The starting design is a 68-residue minibinder aimed at a DUF7668 domain-containing protein from Alphaproteobacteria. Its first two helices lie against the target's strands and neighboring loops, with an N-terminal tail running alongside. The structures and effects described here are a model's predictions, plausible but unverified by experiment.

Target sequence: MTEVPVLKDADASHPVPTIWRSSLTHLVEMVAGMLPSEEPGPFAMDDLIRWRSNISRYGASIGGVPDESWETSVVQWMDGYWDVLVDLFSADGQRTDLVMSVQIFESESGYEFKVDSIHVP

Starting binder: RNRLPLQEFVKERSRLALKNPAYGQDSFTWLFKKAKEFVELKGDEELRRLAAELAAEYERRFGEPIPQ

Predicted complex (target, then binder):
Amino acid sequence: MTEVPVLKDADASHPVPTIWRSSLTHLVEMVAGMLPSEEPGPFAMDDLIRWRSNISRYGASIGGVPDESWETSVVQWMDGYWDVLVDLFSADGQRTDLVMSVQIFESESGYEFKVDSIHVP
Amino acid sequence: RNRLPLQEFVKERSRLALKNPAYGQDSFTWLFKKAKEFVELKGDEELRRLAAELAAEYERRFGEPIPQ
Repeated sequence: MTEVPVLKDADASHPVPTIWRSSLTHLVEMVAGMLPSEEPGPFAMDDLIRWRSNISRYGASIGGVPDESWETSVVQWMDGYWDVLVDLFSADGQRTDLVMSVQIFESESGYEFKVDSIHVP
Repeated sequence: RNRLPLQEFVKERSRLALKNPAYGQDSFTWLFKKAKEFVELKGDEELRRLAAELAAEYERRFGEPIPQ
């Protein structure tokens, strides 16, 4: 697996940096209900309920993030934060039209992840 | 295959949302937010117009002002 760097390039989209992938996967797994003992984690409960309703309305169960997702998921630097779209896959490994949209901010201790929404864009 | 650059993706999906009655509230608010972000980042006049159209259509479809 090739390391994908963090880039502050406001002129283009890029593949998701390798160092963010475990954190993004963890967020997807939380929303997908795969980590019930950790709920609600960093989320407001109303947001979690709303996003799970969006997934249910779509008609799929979401699973973890397979390596294939990183081939199409993207990030763009927005001059102060990064906008990330993570492509979501069903529990049985099929690509869906759902995305998890995340804003990522630098902090003194590393990176902070703020999920915007989960929806069909 | 690679997704479109995010800025162009937001334009394409905004145009679809305006035409397709199946687009829901979270899709509209996400598109509106991203369009405004690219207006701030790039001064994108097309996304400025699309953001206004998304806000107007959101209110028409859902009966409330689009959340800022």

Each candidate mutates the binder and is compared with the reference, the best design so far. The starting design is the first reference.

## Candidate 1: L6S

L6, in helix 1, rests against target Q76, D83 and L85, and its backbone hydrogen-bonds to target S13. For L6S, predicted affinity falls far below the reference. Serine touches and hydrogen-bonds to Q76 but gives up the other contacts. It is probably too small and polar to cover the strands as leucine does.

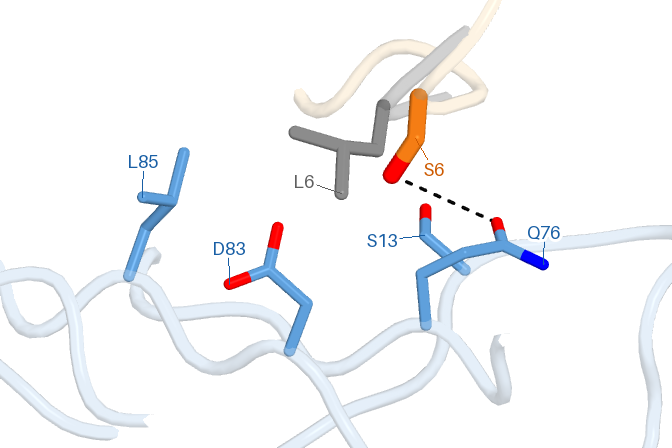
L6S beside target S13, Q76, D83 and L85, with the old side chain gray, the new one orange and target residues blue. Each close-up shows one of several predicted models, with close polar atoms joined by dashes; only those that persist from model to model count as bonds in the text.

## Candidate 2: R13Y and K42F

R13, in helix 1, touches target P121 and hydrogen-bonds to its backbone. K42, in helix 2, bonds to the backbone of target A10 and forms a salt bridge with D11. Predicted binding is greatly diminished by the pair. Y13 still touches P121 and F42 only grazes its partners, so the lost polar bonds are a likely cause.

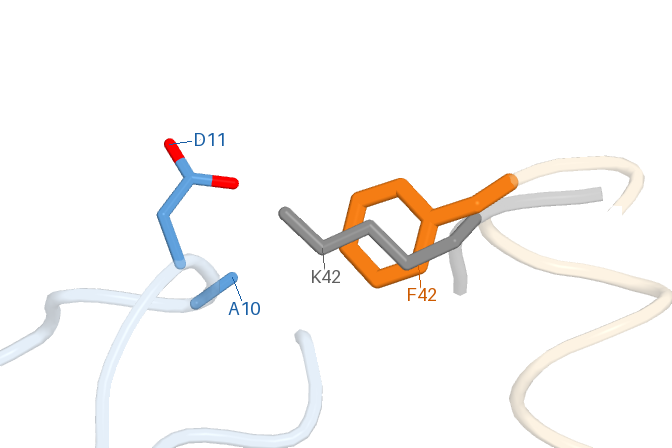
K42F near target A10 and D11.

## Candidate 3: R3P

R3, in the tail, leans on target V74. In terms of predicted binding, R3P is neither a gain nor a loss. Proline settles against target T72 instead, suggesting that this arginine is dispensable in the starting design.

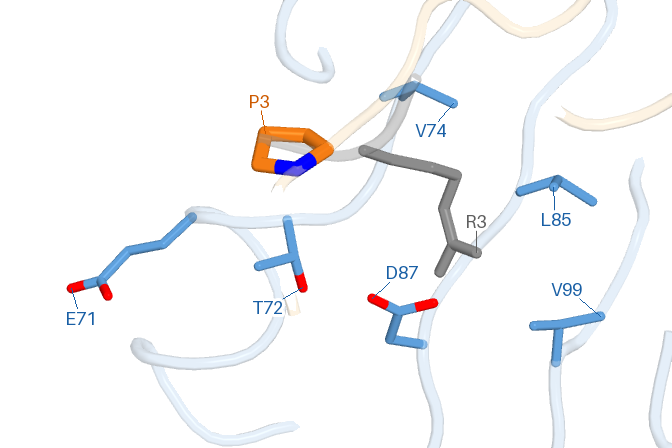
R3P with target E71, T72, V74, L85, D87 and V99.

## Candidate 4: F38K

F38, in helix 2, covers target Q76 and M78. Judged against the reference, the F38K variant's modelled hold is much looser. Lysine still reaches M78, but binder E37 loses contacts with target Y81 and Q103. A charged group is probably a poor neighbor for the greasy methionine.

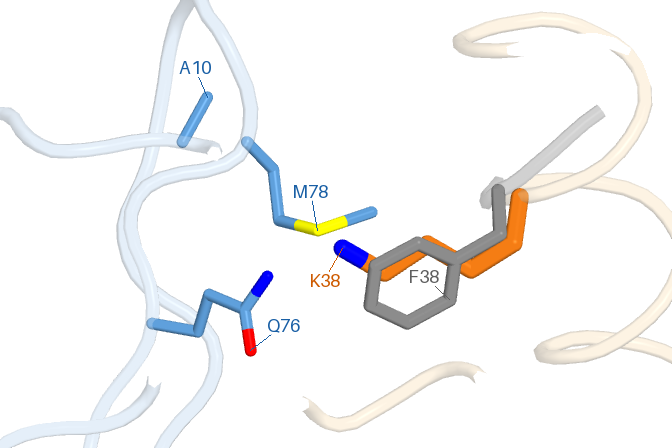
F38K with target A10, Q76 and M78.

## Candidate 5: L6P and F9M

Both positions lie in helix 1 and touch target L85. L6 also meets target S13, Q76 and D83, while F9 meets P121. The bottom line is far poorer predicted binding. The model cannot place this binder reliably, so there are no new contacts to interpret. Proline may distort the helix, though the two effects cannot be separated.

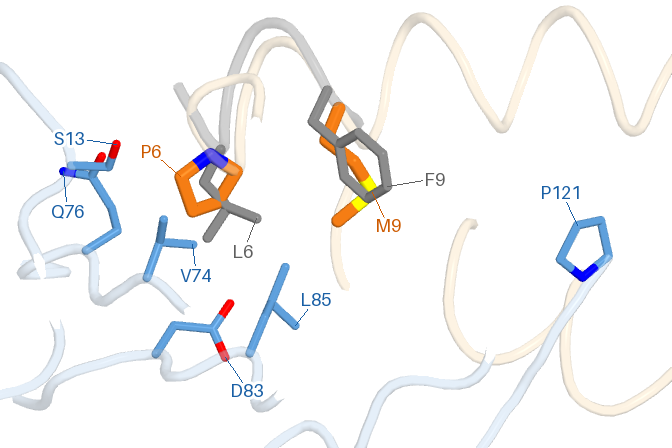
L6P and F9M with target S13, V74, Q76, D83, L85 and P121.

## Candidate 6: R3L and F9K

The tail's R3 touches target V74, and F9 lies against target L85 and P121. Predicted affinity declines from the reference. L3 adds contact with target H14, while K9 keeps only L85. Since position 3 tolerates proline, the charge at a hydrophobic site makes F9K the likelier culprit, although it is not tested alone.

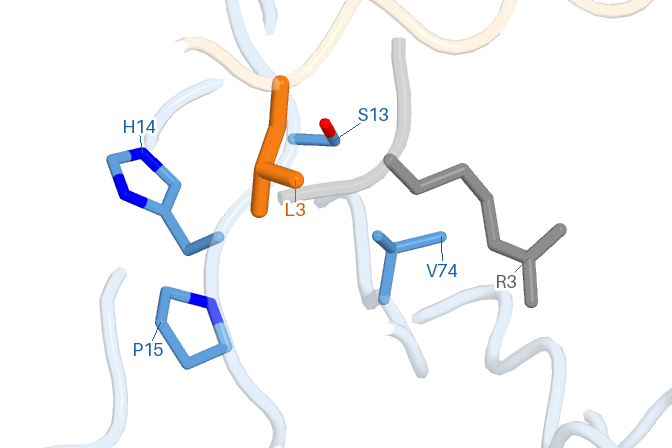
R3L with target S13, H14, P15 and V74, the old binder laid onto the new pose.

## Candidate 7: R3S and Y23F

Here R3 is changed along with Y23, which sits in the loop between the helices; they touch target V74 and P121, respectively. Predicted binding is essentially unaffected. S3 finds no lasting partner and F23 only brushes P121, so neither original contact seems to contribute much.

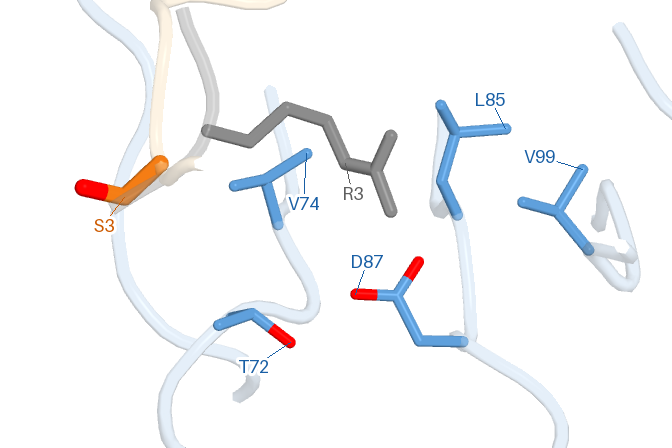
R3S with target T72, V74, L85, D87 and V99.

## Candidate 8: R13Y

R13, which touches target P121 and bonds to its backbone, now changes alone. In terms of predicted binding, this is a step backward. Tyrosine keeps the contact without the hydrogen bond, and binder K34 loses its salt bridge to target D116. Arginine's long reach to backbone oxygens probably helps. The drop is smaller than in candidate 2, suggesting that K42F adds its own cost there.

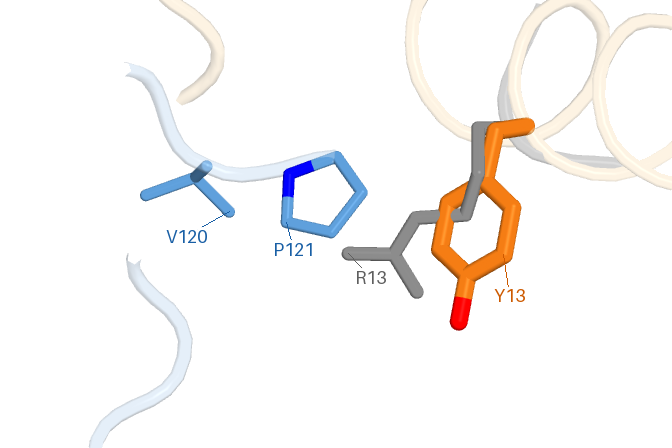
R13Y beside target V120 and P121.

## Candidate 9: W30R

W30, in helix 2, nestles among target L85, S101, H119 and P121 and hydrogen-bonds to S101. With W30R, the modelled hold is far looser than the reference's. No trustworthy pose emerges. A flexible, charged chain probably cannot replace a broad ring in this partly hydrophobic site.

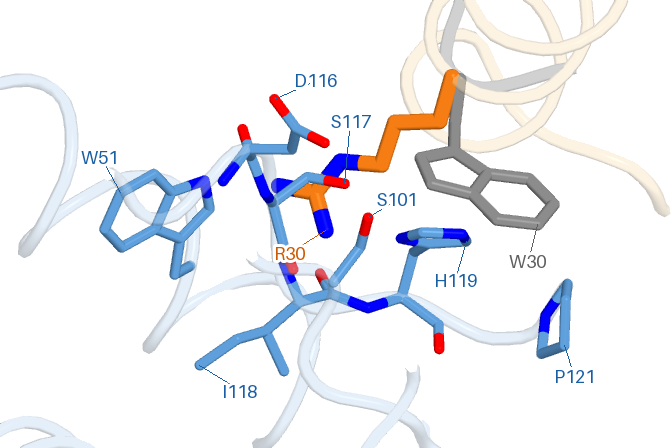
W30R laid onto the earlier design's pose, with target W51, S101, D116, S117, I118, H119 and P121.

## Candidate 10: S27T

S27, in helix 2, hydrogen-bonds to the backbone of target V120. The bottom line on S27T is no real change in predicted binding. Threonine keeps the bond and adds a touch on target P121. The shared hydroxyl seems to do the work, and the starting design remains the reference.

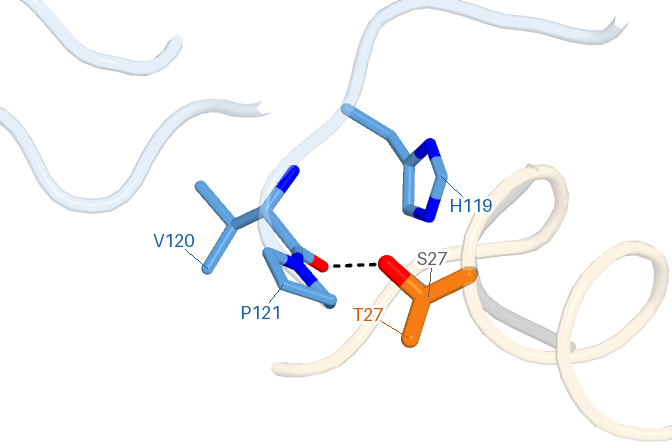
S27T beside target H119, V120 and P121.

## Candidate 11: W30F and F38L

Two aromatic residues in helix 2 shrink: W30, among target L85, S101, H119 and P121, and F38, over target Q76 and M78. Predicted affinity improves on the reference, and both mutations are carried forward.

F30 retains L85, S101 and H119 without the hydrogen bond, and L38 retains M78. Binder F9 and R13 move from target P121 to V99 and the D97 backbone, respectively. Unlike the charged replacements, these preserve hydrophobic character and may let the helices settle better, but neither can be credited alone.

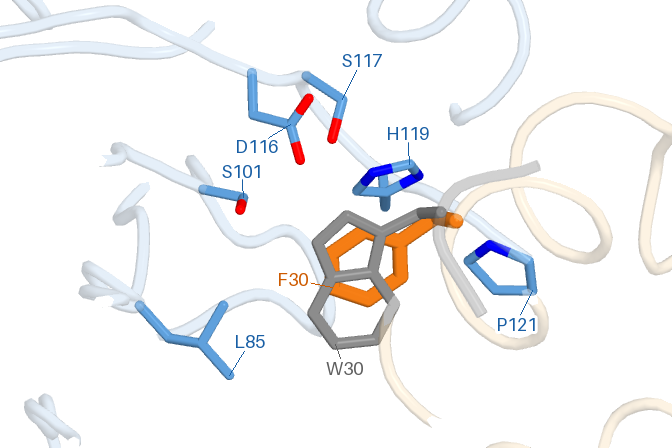
W30F with target L85, S101, D116, S117, H119 and P121.

## Candidate 12: R3W and R13N

In the new reference, R3 touches target P15 and T72 through V74, and bonds to the backbones of W70, E71 and S73. R13 bonds to the backbone of target D97. The pair sharply diminishes predicted binding. W3 retains much of the packing but only the S73 bond, and N13 merely touches target P121. Losing both arginines' backbone bonds is a plausible cause.

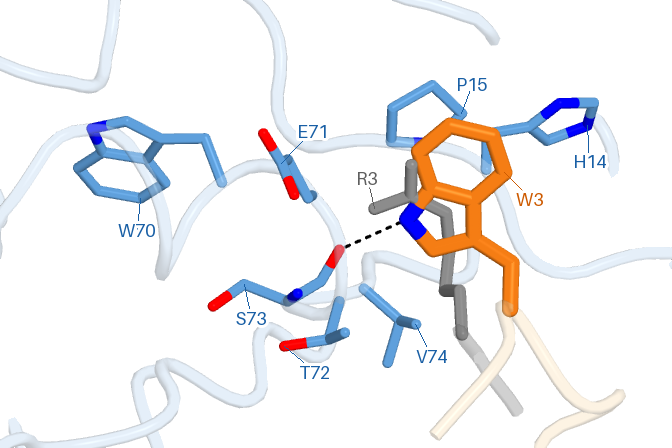
R3W with target H14, P15 and W70 through V74.

## Candidate 13: L31K

L31, in helix 2, has no consistent contact with the target. In terms of predicted binding, L31K is an improvement, and it joins the reference.

Lysine hydrogen-bonds to the backbone of target V120 and lies along P121. Its length and amino tip probably suit the exposed backbone at the end of the target chain. The pose also shifts, giving binder R3 and L4 backbone bonds to target S13, and L6 one to Q76, so the benefit may extend beyond the lysine.

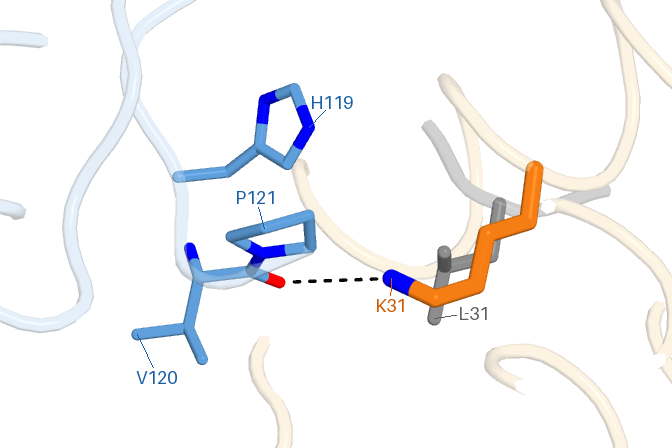
L31K beside target H119, V120 and P121.

## Candidate 14: E37R and L41R

Both helix 2 residues touch target M78. E37 also contacts and hydrogen-bonds to target Y81, while L41 meets D79. Judged against the reference, the variant's predicted hold is much looser.

The new contacts look attractive: R37 bonds to the M78 and D79 backbones, and R41 forms salt bridges with target D11 and D79. However, binder K34 and K42 lose hydrogen bonds to target Y81 and A10. Crowding arginines near these lysines may disrupt more than it adds.

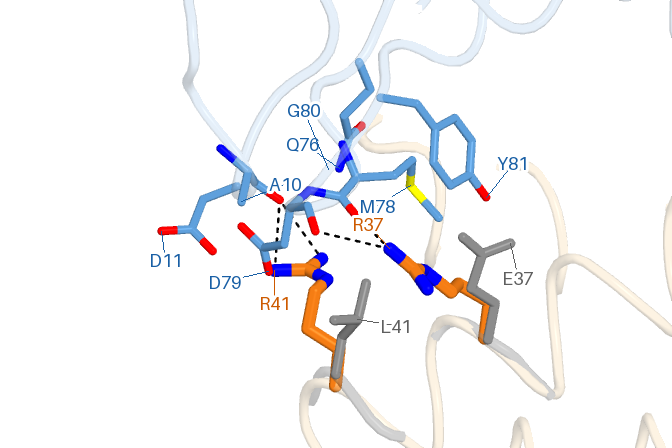
L41R and E37R with target A10, D11, Q76 and M78 through Y81.

## Candidate 15: F28L and F30W

In helix 2, F28 makes no regular target contact, while F30 sits against target L85, S101 and H119. The bottom line is improved predicted binding, and this becomes the reference.

The restored tryptophan keeps those contacts and regains the S101 hydrogen bond, a plausible source of the gain. L28 stays off the interface but could affect the binder's own packing, so the credit remains shared.

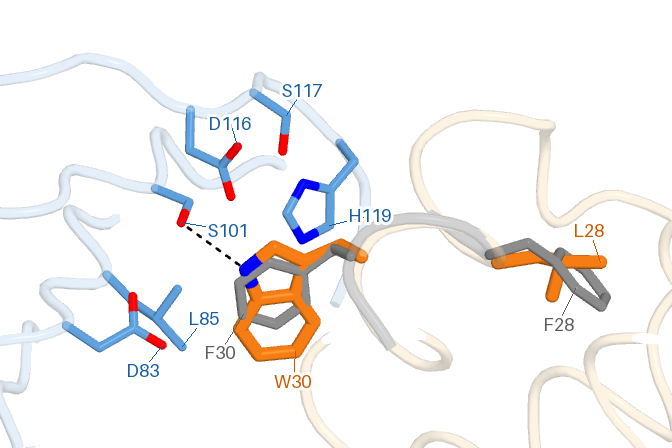
F30W and F28L with target D83, L85, S101, D116, S117 and H119.

## Candidate 16: R1M and N2S

At the tail's tip, R1 touches target T72 and forms a salt bridge with D87, but sits near the like-charged R95. N2 has no stable partner. Predicted affinity stays level with the reference. M1 skims T72, and S2 skims target S13 and V74. Losing an attraction and a repulsion together may roughly cancel out.

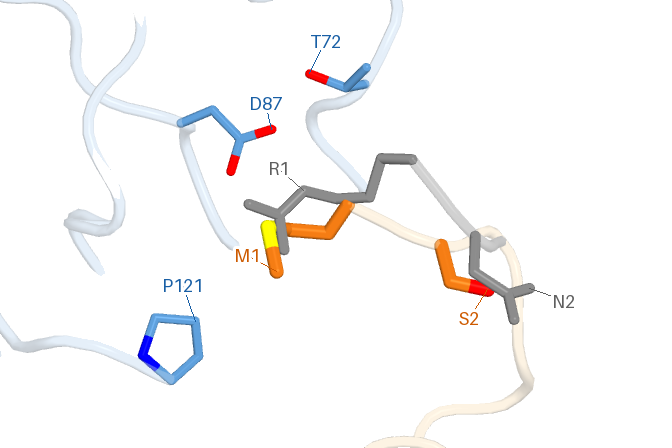
R1M and N2S with target T72, D87 and P121.

## Candidate 17: S27T

Here S27T is examined on the current reference, where serine still bonds to the backbone of target V120. Predicted binding is diminished. Threonine keeps that bond and touches target H119, but binder K31 loses contact with P121. The extra methyl, harmless earlier, may now crowd the lysine one helical turn away.

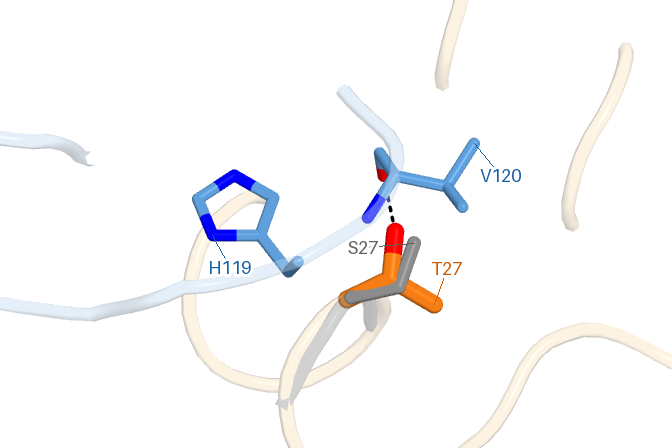
S27T beside target H119 and V120.

## Candidate 18: R3W and F9P

R3 now touches target P15, bonds to the E71 backbone and uses its own backbone to bond to S13. F9 rests on target L85 and P121. In terms of predicted binding, the pair is a step backward. W3 spreads over target S13, H14, P15 and V74, but P9 leaves the interface and binder L6 loses target M78 and D83. Proline may be unsettling helix 1, though its effect is not isolated.

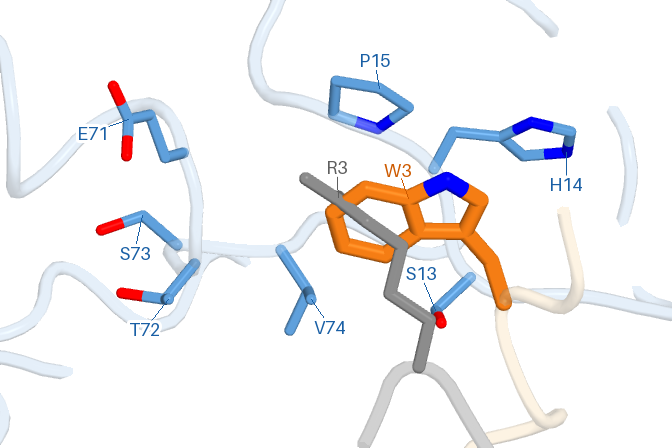
R3W with target S13 through P15 and E71 through V74.

## Candidate 19: R3L and K31I

R3 engages target S13, P15 and E71, while K31 holds target V120 and P121. Judged against the reference, the variant's modelled grip is far looser. L3 keeps only the backbone bond to S13, and I31 scarcely reaches P121. Isoleucine cannot make lysine's hydrogen bond, which fits candidate 13, but R3L may contribute too.

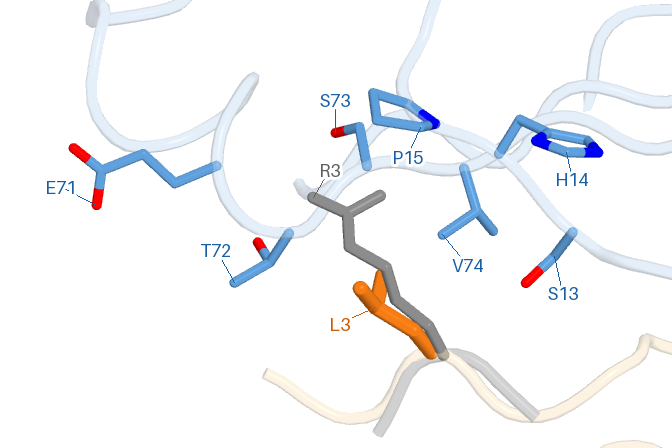
R3L with target S13 through P15 and E71 through V74.

## What the target wants

The best design is candidate 15, which differs from the start by F28L, L31K and F38L. It is predicted to bind far better than the start, with a confidently modelled interface.

Final binder: RNRLPLQEFVKERSRLALKNPAYGQDSLTWKFKKAKELVELKGDEELRRLAAELAAEYERRFGEPIPQ

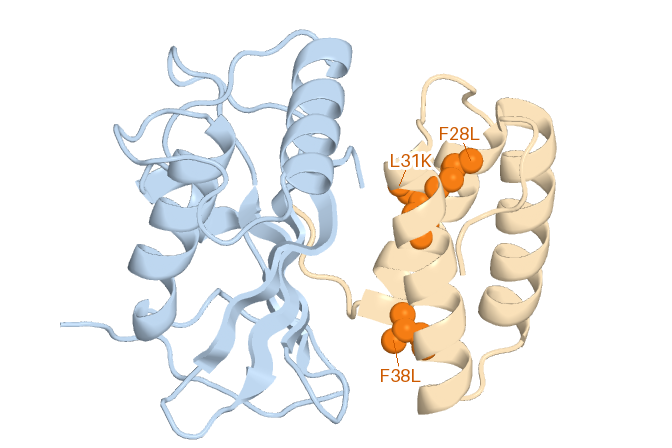
The final complex, with the target pale blue, the binder pale orange and side chains that differ from the start as orange spheres.

The predictions favor a hydrophobic center over the target's strands. Binder position 30 wants an aromatic ring against target L85, S101 and H119, with tryptophan adding a bond to S101. Leucines at binder positions 6 and 38 cover the area around target M78, and binder F9 covers L85 and P121.

Around that center, they favor polar side chains that reach the target's backbone: binder S27 and K31 to V120, R13 to P121, and K42 to A10, with a salt bridge to D11. Binder D26 and K34 also pair with target R50 and D83, though neither is tested by mutation.

The predictions argue against positive charges at binder positions 30 and 38, and probably 9, as well as serine at 6, prolines in helix 1 and paired arginines at 37 and 41. The tail tolerates several changes, but position 3 is less certain once its arginine engages the target's backbone. Even a neutral swap such as S27T deserves rechecking when a neighbor changes.